Side-chain replacements in an antibody Fv directed at a DUF732 domain-containing protein

The starting design was an Fv seated on a largely helical face of its target, a DUF732 domain-containing protein from an unclassified Nyceiraevirus. All structures and binding effects described here were computed, and none was measured in a laboratory.

Target sequence: MTACSSESEPVATTTVTESAAPSTWSSAAQDQTFLAQVELIDEFSSTSRASKIDMGRNVCVGYEQGKQMGVLQILIEEYNADAAASFMHAATSVYCPEHLR

Starting design: VH: QVQLVQSGAEVKKPGSSVKVSCKASGGTFSNDKISWVRQAPGQGLEWMGSIYRAKGTINYAQKFQGRVTITADESTSTAYMELSSLRSEDTAVYYCARKEFKRFNHWGQGTLVTVSS VL: DIQMTQSPSSVSASVGDRVTITCRASQGIDEYLNWYQQKPGKAPKLLIYAADFLQSGVPSRFSGSGSGTDFTLTISSLQPEDFATYYCQQGKTGNTFGQGTKVEIK

A model of the two together, with the target as the first chain:
């Protein structure tokens, strides 16, 4: 069950290889940016930084596998709908903005 | 960040009860989302129950329903598991563990409870 | 309760071998399946969660797969420190552990 992966409507300039797999610099910067956003969500204050990063990156793995709703449900069950939505948005915007609406 | 420190070993007589504590450090509600898992000598892991106060739920494994009580004391950041009507087969190491994102990613050191006459 | 059955109960393997452990649920649990490693006298350590997500700090030689009822933990190249007992655990309804698989090196 993959996310609907219809090609986005390309506007000429963005079909360049998105494969620019981030260097080590890119990954560390992403993690710091993500943590800064999640640290604004009080419900996650007792969750370790490593667990936040792991789950944040797994949001995007979930999208790639069509499991994003399962990830969201885990977050809703553990926290609440508002916190879950904020976490999903932070993770998506930092790690996989192509899935952001 | 979260540390779970359990009470010390206990020796109990059959028919009595035991109450194991699990003190959590590391911030607000650190004693929430606690589960209790036991392991008899040479045996596997056995989930007993969980408390998730933020969701207003306490869940017990069917095997322990009626004998186990899980509670938490916010003022001391401590969770408790009480097992009543002890039998020799309840001899085990009892672990507390915190569940985040549907996985047990933090564990206490374990508490040996020995039930013997 | 959901029953979890692991296979095999034990395995003897040499360093460098590929080791595969399976876990079957008595009913569907989607991807809510975790794997733990436990060494004698220690609390369990999380390796894999949600069937195939590697826990931070766990070596990449560990991997998980499966969904629904059938799940697999794979150690691609067994190391001396992998001598342990491995447990699966479902987290969809309640929390049920498999009976464990002891991995012996030699």
């Amino acid at each position: 069950m993959t996310a609907c992966s219809s090609e986005s409507e390309p506007v000429a300039t963005t079909t360049v290889t998105e494969s620019a797999a981030p260097s080590t610099w890119s990954s560390a910067a992403q993690d710091q940016t993500f943590l800064a956003q999640v640290e604004l969500i009080d419900e996650f204050s007792s969750t370790s930084r490593a667990s936040k990063i792991d789950m944040g990156r797994n949001v995007c793995v979930g999208y790639e596998q069509g499991k994003q709703m399962g990830v969201l449900q885990i977050l809703i069950e553990e926290y609440n709908a508002d916190a879950a939505a904020s976490f999903m948005h932070a993770a998506t915007s930092v790690y996989c903005p192509e899935h952001l609406r | 960040q979260v540390q779970l420190v359990q009470s010390g070993a206990e020796v109990k007589k059959p028919g009595s009860s035991v109450k194991v504590s699990c003190k959590a450090s590391g911030g607000t509600f650190s004693n929430d989302k606690i589960s209790w898992v036991r392991q008899a000598p040479g045996q596997g892991l056995e989930w007993m129950g969980s408390i998730y106060r933020a969701k207003g739920t306490i869940n017990y494994a069917q095997k322990f329903q009626g004998r186990v009580t899980i509670t938490a004391d916010e003022s001391t950041s401590t969770a408790y598991m009480e097992l009543s009507s002890l039998r020799s087969e309840d001899t085990a190491v009892y672990y507390c563990a915190r569940k985040e994102f549907k996985r047990f990613n933090h564990w206490g050191q374990g508490t040996l409870v020995t039930v013997s006459s | 309760d959901i029953q979890m059955t692991q296979s095999p109960s034990s395995v003897s393997a040499s360093v460098g071998d590929r080791v595969t452990i399976t876990c079957r649920a008595s009913q569907g649990i989607d991807e809510y399946l975790n794997w733990y490693q436990q060494k004698p006298g220690k609390a369990p350590k999380l390796l894999i969660y949600a069937a195939d997500f590697l826990q931070s700090g766990v070596p990449s030689r560990f991997s998980g797969s499966g969904s629904g009822t059938d799940f697999t933990l794979t150690i691609s190249s067994l190391q001396p420190e992998d001598f342990a007992t491995y447990y699966c655990q479902q987290g969809k309804t309640g929390n049920t552990f498999g009976q464990g698989t002891k991995v012996e090196i030699k």

Numbering runs sequentially along each chain. Binder residues are marked VH or VL, and unmarked residues belong to the target. CDR-H3 lay against T47, S51, M55 and the helical stretch from I74 to Y79, while VH K33 formed a salt bridge with E78. CDR-L2 and the adjoining framework covered D54, N58, V61 and K67. Each round modified the parent, meaning the best design up to that point.

Round 1. VH F101, in CDR-H3, packed against T47, S51, M55, L75 and Y79, and its backbone hydrogen-bonded to E78. Variant VH F101→P was predicted to be strongly affinity-lowering. No reliable pose emerged. Proline lacks both the aromatic ring and a backbone NH, so it probably could not fill this largely hydrophobic site.

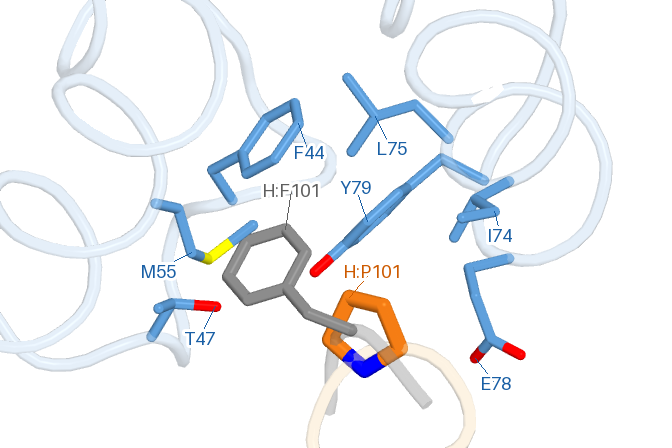
VH F101→P near target M55, L75, E78 and Y79, with the old side chain gray, the new one orange and target residues blue. Dashes in these pictures mark polar contacts in a single prediction; the text follows the consensus of the predictions, so the two can differ.

Round 2. VL Y49→D replaced a framework residue that touched and hydrogen-bonded to N58, and VL D52→E lengthened the salt-bridge partner of K67. Relative to the parent, the modelled interaction was much weaker, with no dependable placement. A carboxylate near the acidic D54 may have been unfavorable, although the two effects could not be separated.

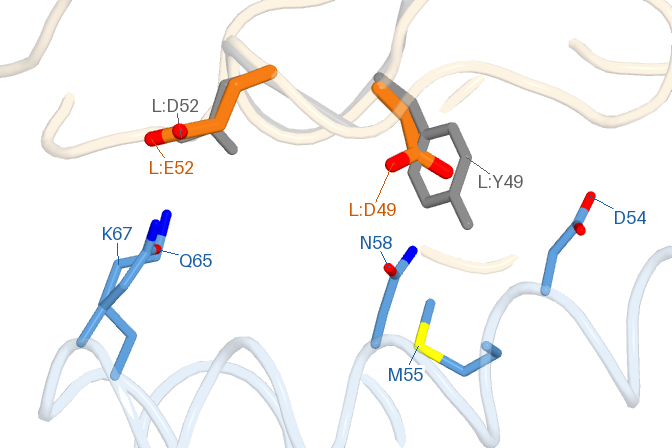
VL Y49→D and VL D52→E, laid onto the parent's pose near D54, N58 and K67.

Round 3. The binder was changed by VH Y52→W, at a CDR-H2 residue hydrogen-bonded to the E78 backbone, and VL Y49→I, at the contact with N58. Severe predicted impairment followed, and the pose was uncertain. Each replacement removed a tyrosine hydroxyl, so either could have cost a hydrogen bond.

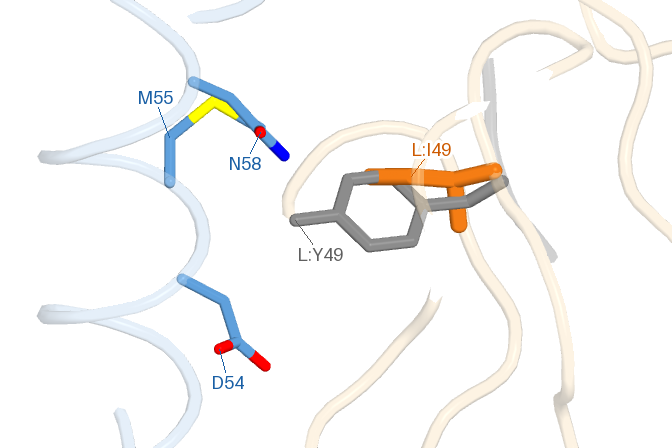
VL Y49→I, laid onto the parent's pose near D54, M55 and N58.

Round 4. VL F53, in CDR-L2, rested on N58 and V61. For VL F53→H, the prediction was that binding went down. The variant could not be placed with confidence. Histidine's smaller, more polar ring presumably suited the surface around V61 less well.

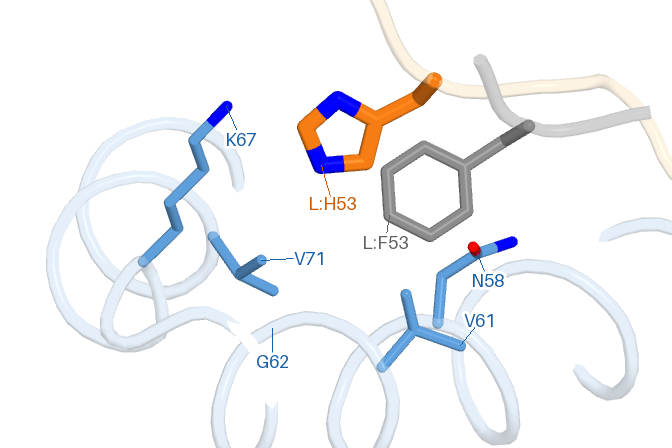
VL F53→H near N58, V61 and V71.

Round 5. VH R103→Q altered a CDR-H3 residue that only grazed S51 and D54, while VL F53→Y added a hydroxyl to the ring on N58 and V61. The variant was predicted to be roughly affinity-preserving, and the parent was retained. The pose shifted: VL Y53 lay on K67, G70 and V71, and VH Q103 had no lasting contact. VH R98 and VH H106 gained contacts, perhaps offsetting the lost salt bridge between VH K33 and E78.

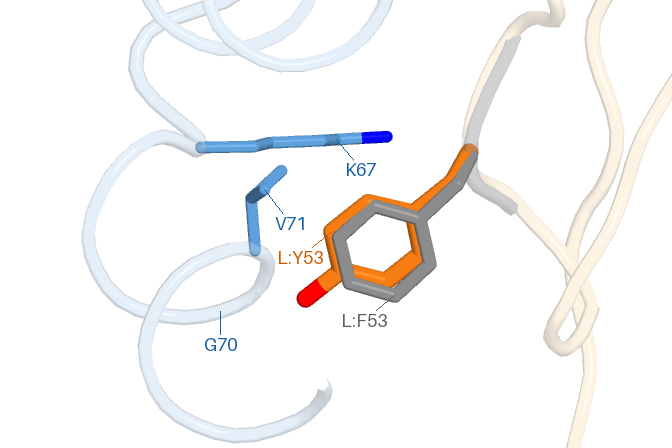
VL F53→Y near K67, G70 and V71, with the parent laid onto the variant's pose.

Round 6. VL Y49→K replaced the tyrosine on N58, and VL Q55→N shortened a CDR-L2 residue at the fringe of D54. The computed interaction was far weaker than the parent's, and no convincing pose was found. A flexible lysine may have been a poor substitute for the flat ring, though neither replacement was tested alone.

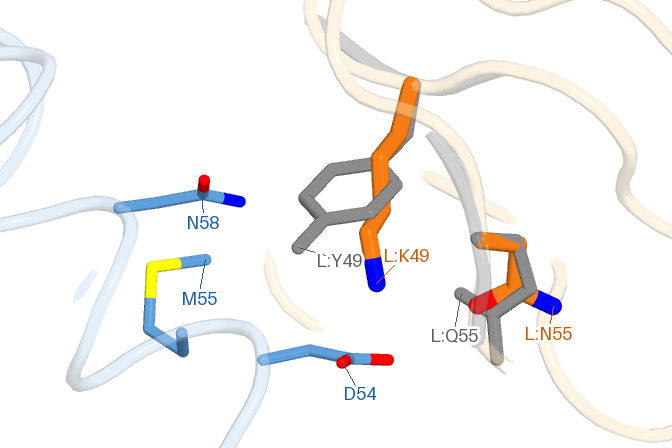
VL Y49→K and VL Q55→N, laid onto the parent's pose near D54, M55 and N58.

Round 7. VL Q55→L changed the same marginal contact with D54. The predicted result was enhanced binding, and this variant became the parent. Leucine itself still only brushed D54, but VL Y49 now packed against that residue, VL S56 gained a hydrogen bond to it, and VH K33 gained one to Y79. The benefit was probably indirect, with leucine helping to position its neighbors.

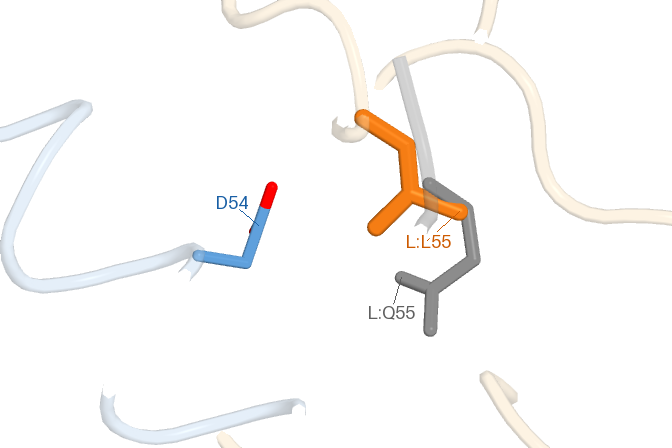
VL Q55→L near D54.

Round 8. VL Y49 now hydrogen-bonded to D54 and N58 and packed against both, as well as M55. With VL Y49→I alone, predicted binding fell sharply and no reliable pose remained. Together with the aspartate and lysine variants, this suggested that the site needed tyrosine's combination of a broad ring and a hydroxyl.

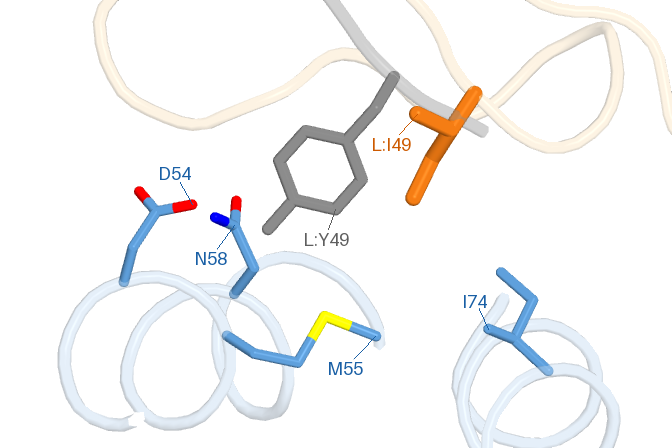
VL Y49→I near D54, M55, N58 and I74.

Round 9. In this parent, VH R103 formed a salt bridge with D54. Variant VH R103→N was predicted to be markedly affinity-lowering, and its placement was uncertain. Asparagine, short and neutral, could not supply that bridge. Glutamine may have been tolerated earlier because that parent lacked the bridge, or because of the accompanying replacement and shifted pose.

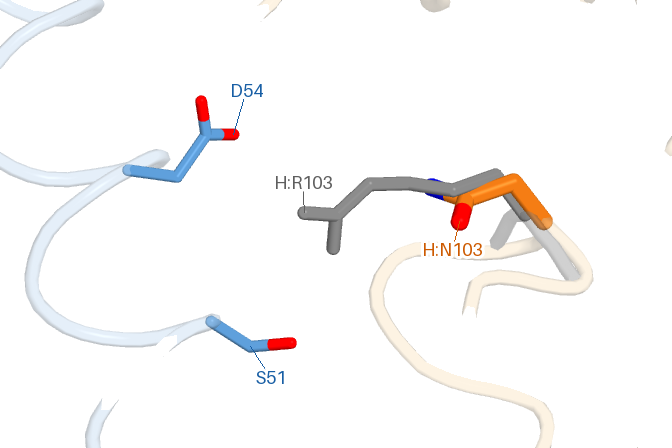
VH R103→N, laid onto the parent's pose near S51 and D54.

Round 10. VL Y32, in CDR-L1, lay against I74 and E77 and hydrogen-bonded to the latter. Relative to the parent, VL Y32→L made the modelled interaction stronger, and it was carried forward. Leucine kept only the I74 contact. Elsewhere, VH K33 packed against E78 and VL E31 against K67, while VL S56 lost a hydrogen bond to D54. A compact aliphatic group apparently suited I74 well enough to outweigh the lost bonds.

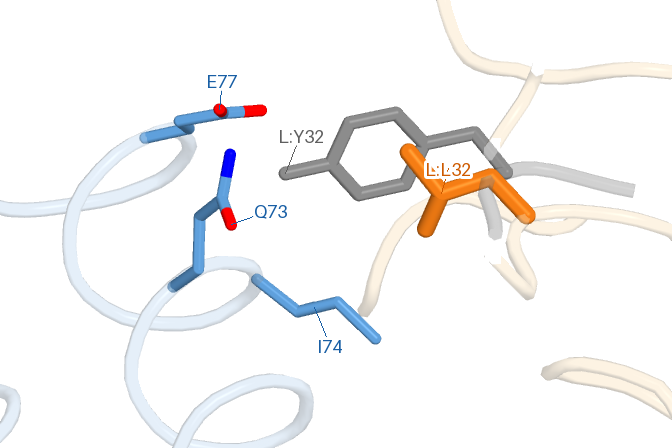
VL Y32→L near Q73, I74 and E77.

Round 11. VH E100→K reversed the charge of a CDR-H3 residue that touched T47 and hydrogen-bonded to S48 and S51. VL F53→N removed the ring covering N58, V61, G62 and V71. A large predicted impairment followed, without a credible pose. Lysine cannot accept hydrogen bonds as glutamate does, and asparagine offers little nonpolar surface, so either could have been responsible.

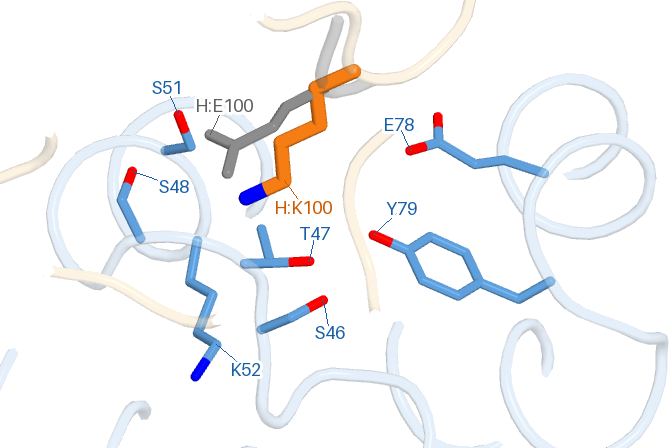
VH E100→K, laid onto the parent's pose near T47, S48 and S51.

Round 12. VH F101 retained its original contacts and now also reached K52 and F87. For VH F101→H, computed binding was far down, and the pose was unresolved. As with proline, the likely cause was poorer filling of a hydrophobic pocket, here compounded by burying polar nitrogens.

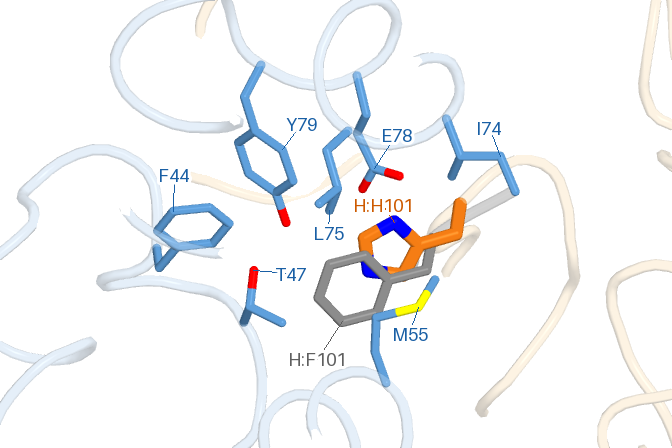
VH F101→H, laid onto the parent's pose near M55, L75 and Y79.

Round 13. In CDR-L1, VL D30→G replaced a residue with no persistent contact, and VL E31→Y replaced one lying against K67. The variant was predicted to be affinity-enhancing and became the parent. VL Y31 packed onto M69 and G70, with a backbone hydrogen bond to Q73, which VL G30 just reached. CDR-H3 gained packing against S48, I74 and E78, although VH K55 and VH K102 lost polar contacts with E77. The new ring, added loop flexibility or reduced negative charge may each have contributed.

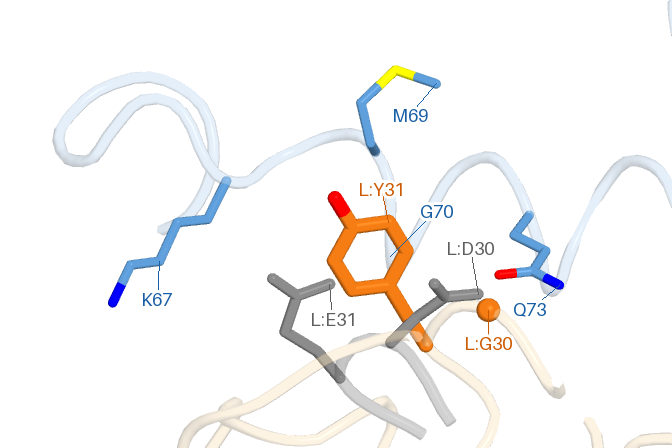
VL D30→G and VL E31→Y near K67, M69, G70 and Q73.

Round 14. VH Y52→K changed a residue now barely in reach of Y79, and VH N105→P replaced a CDR-H3 residue hydrogen-bonded to S51. The modelled interaction was much weaker than the parent's. Lysine made no stable contact, and proline only skimmed S51. VH N31 and VH D32 gained backbone bonds to S46, but VH F101 lost I74 and VH K55 lost its bond to E78. Proline may have distorted the loop, though its effect was not isolated.

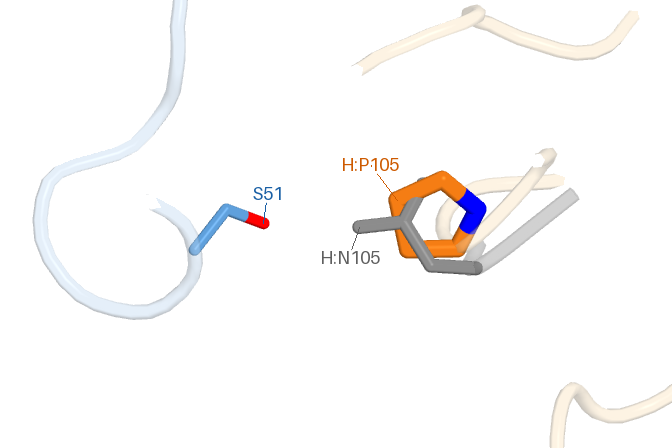
VH N105→P near S51.

Round 15. The binder was changed by VL N95→Y, at a CDR-L3 position without steady target contact. The predicted consequence was severe impairment. Tyrosine made no lasting contact either, and the only loss was the packing of VH E100 against S51. The contacts did not explain so large an effect.

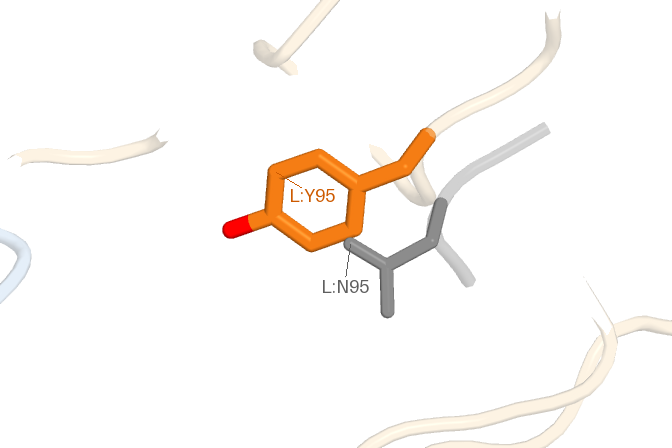
VL N95→Y, with no target residue close enough to be drawn.

The best design came from round 13 and carried VL D30→G, VL E31→Y, VL Y32→L and VL Q55→L, with VH unchanged. It was predicted to bind far better than the starting design, through a confidently modelled interface.

Final design: VH: QVQLVQSGAEVKKPGSSVKVSCKASGGTFSNDKISWVRQAPGQGLEWMGSIYRAKGTINYAQKFQGRVTITADESTSTAYMELSSLRSEDTAVYYCARKEFKRFNHWGQGTLVTVSS VL: DIQMTQSPSSVSASVGDRVTITCRASQGIGYLLNWYQQKPGKAPKLLIYAADFLLSGVPSRFSGSGSGTDFTLTISSLQPEDFATYYCQQGKTGNTFGQGTKVEIK

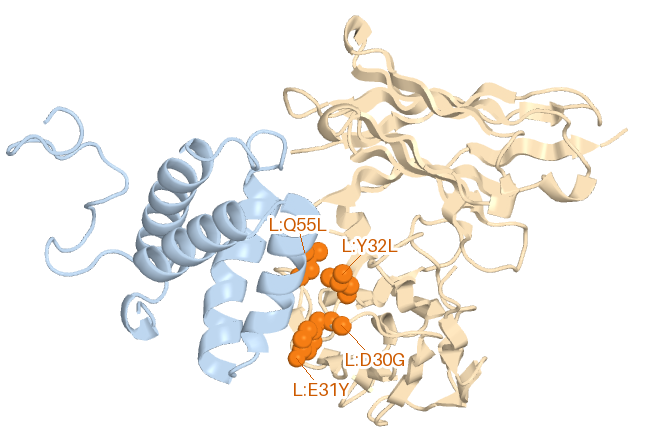
The final complex, with the target pale blue, the binder pale orange and side chains differing from the start shown as orange spheres.

Overall, the predictions favored a conserved core of phenylalanine at VH 101, in the pocket lined by M55, L75, Y79 and F87, and tyrosine at VL 49, against D54 and N58. They also favored a large, mostly nonpolar ring at VL 53, over V61 and V71, and arginine at VH 103, opposite D54. The best design retained hydrogen bonds from VH E100 and VH N105 to S51, and salt bridges from VH K33 to E78, VL D52 to K67 and VL K92 to E77, although none was tested alone. Predicted gains came at the periphery, from leucine at VL 32 and VL 55 and the glycine–tyrosine pair at VL 30 and VL 31. The changes to avoid, by these predictions, were smaller or more polar substitutes for the core rings, proline in CDR-H3, and tyrosine at VL 95, despite its distance from the target.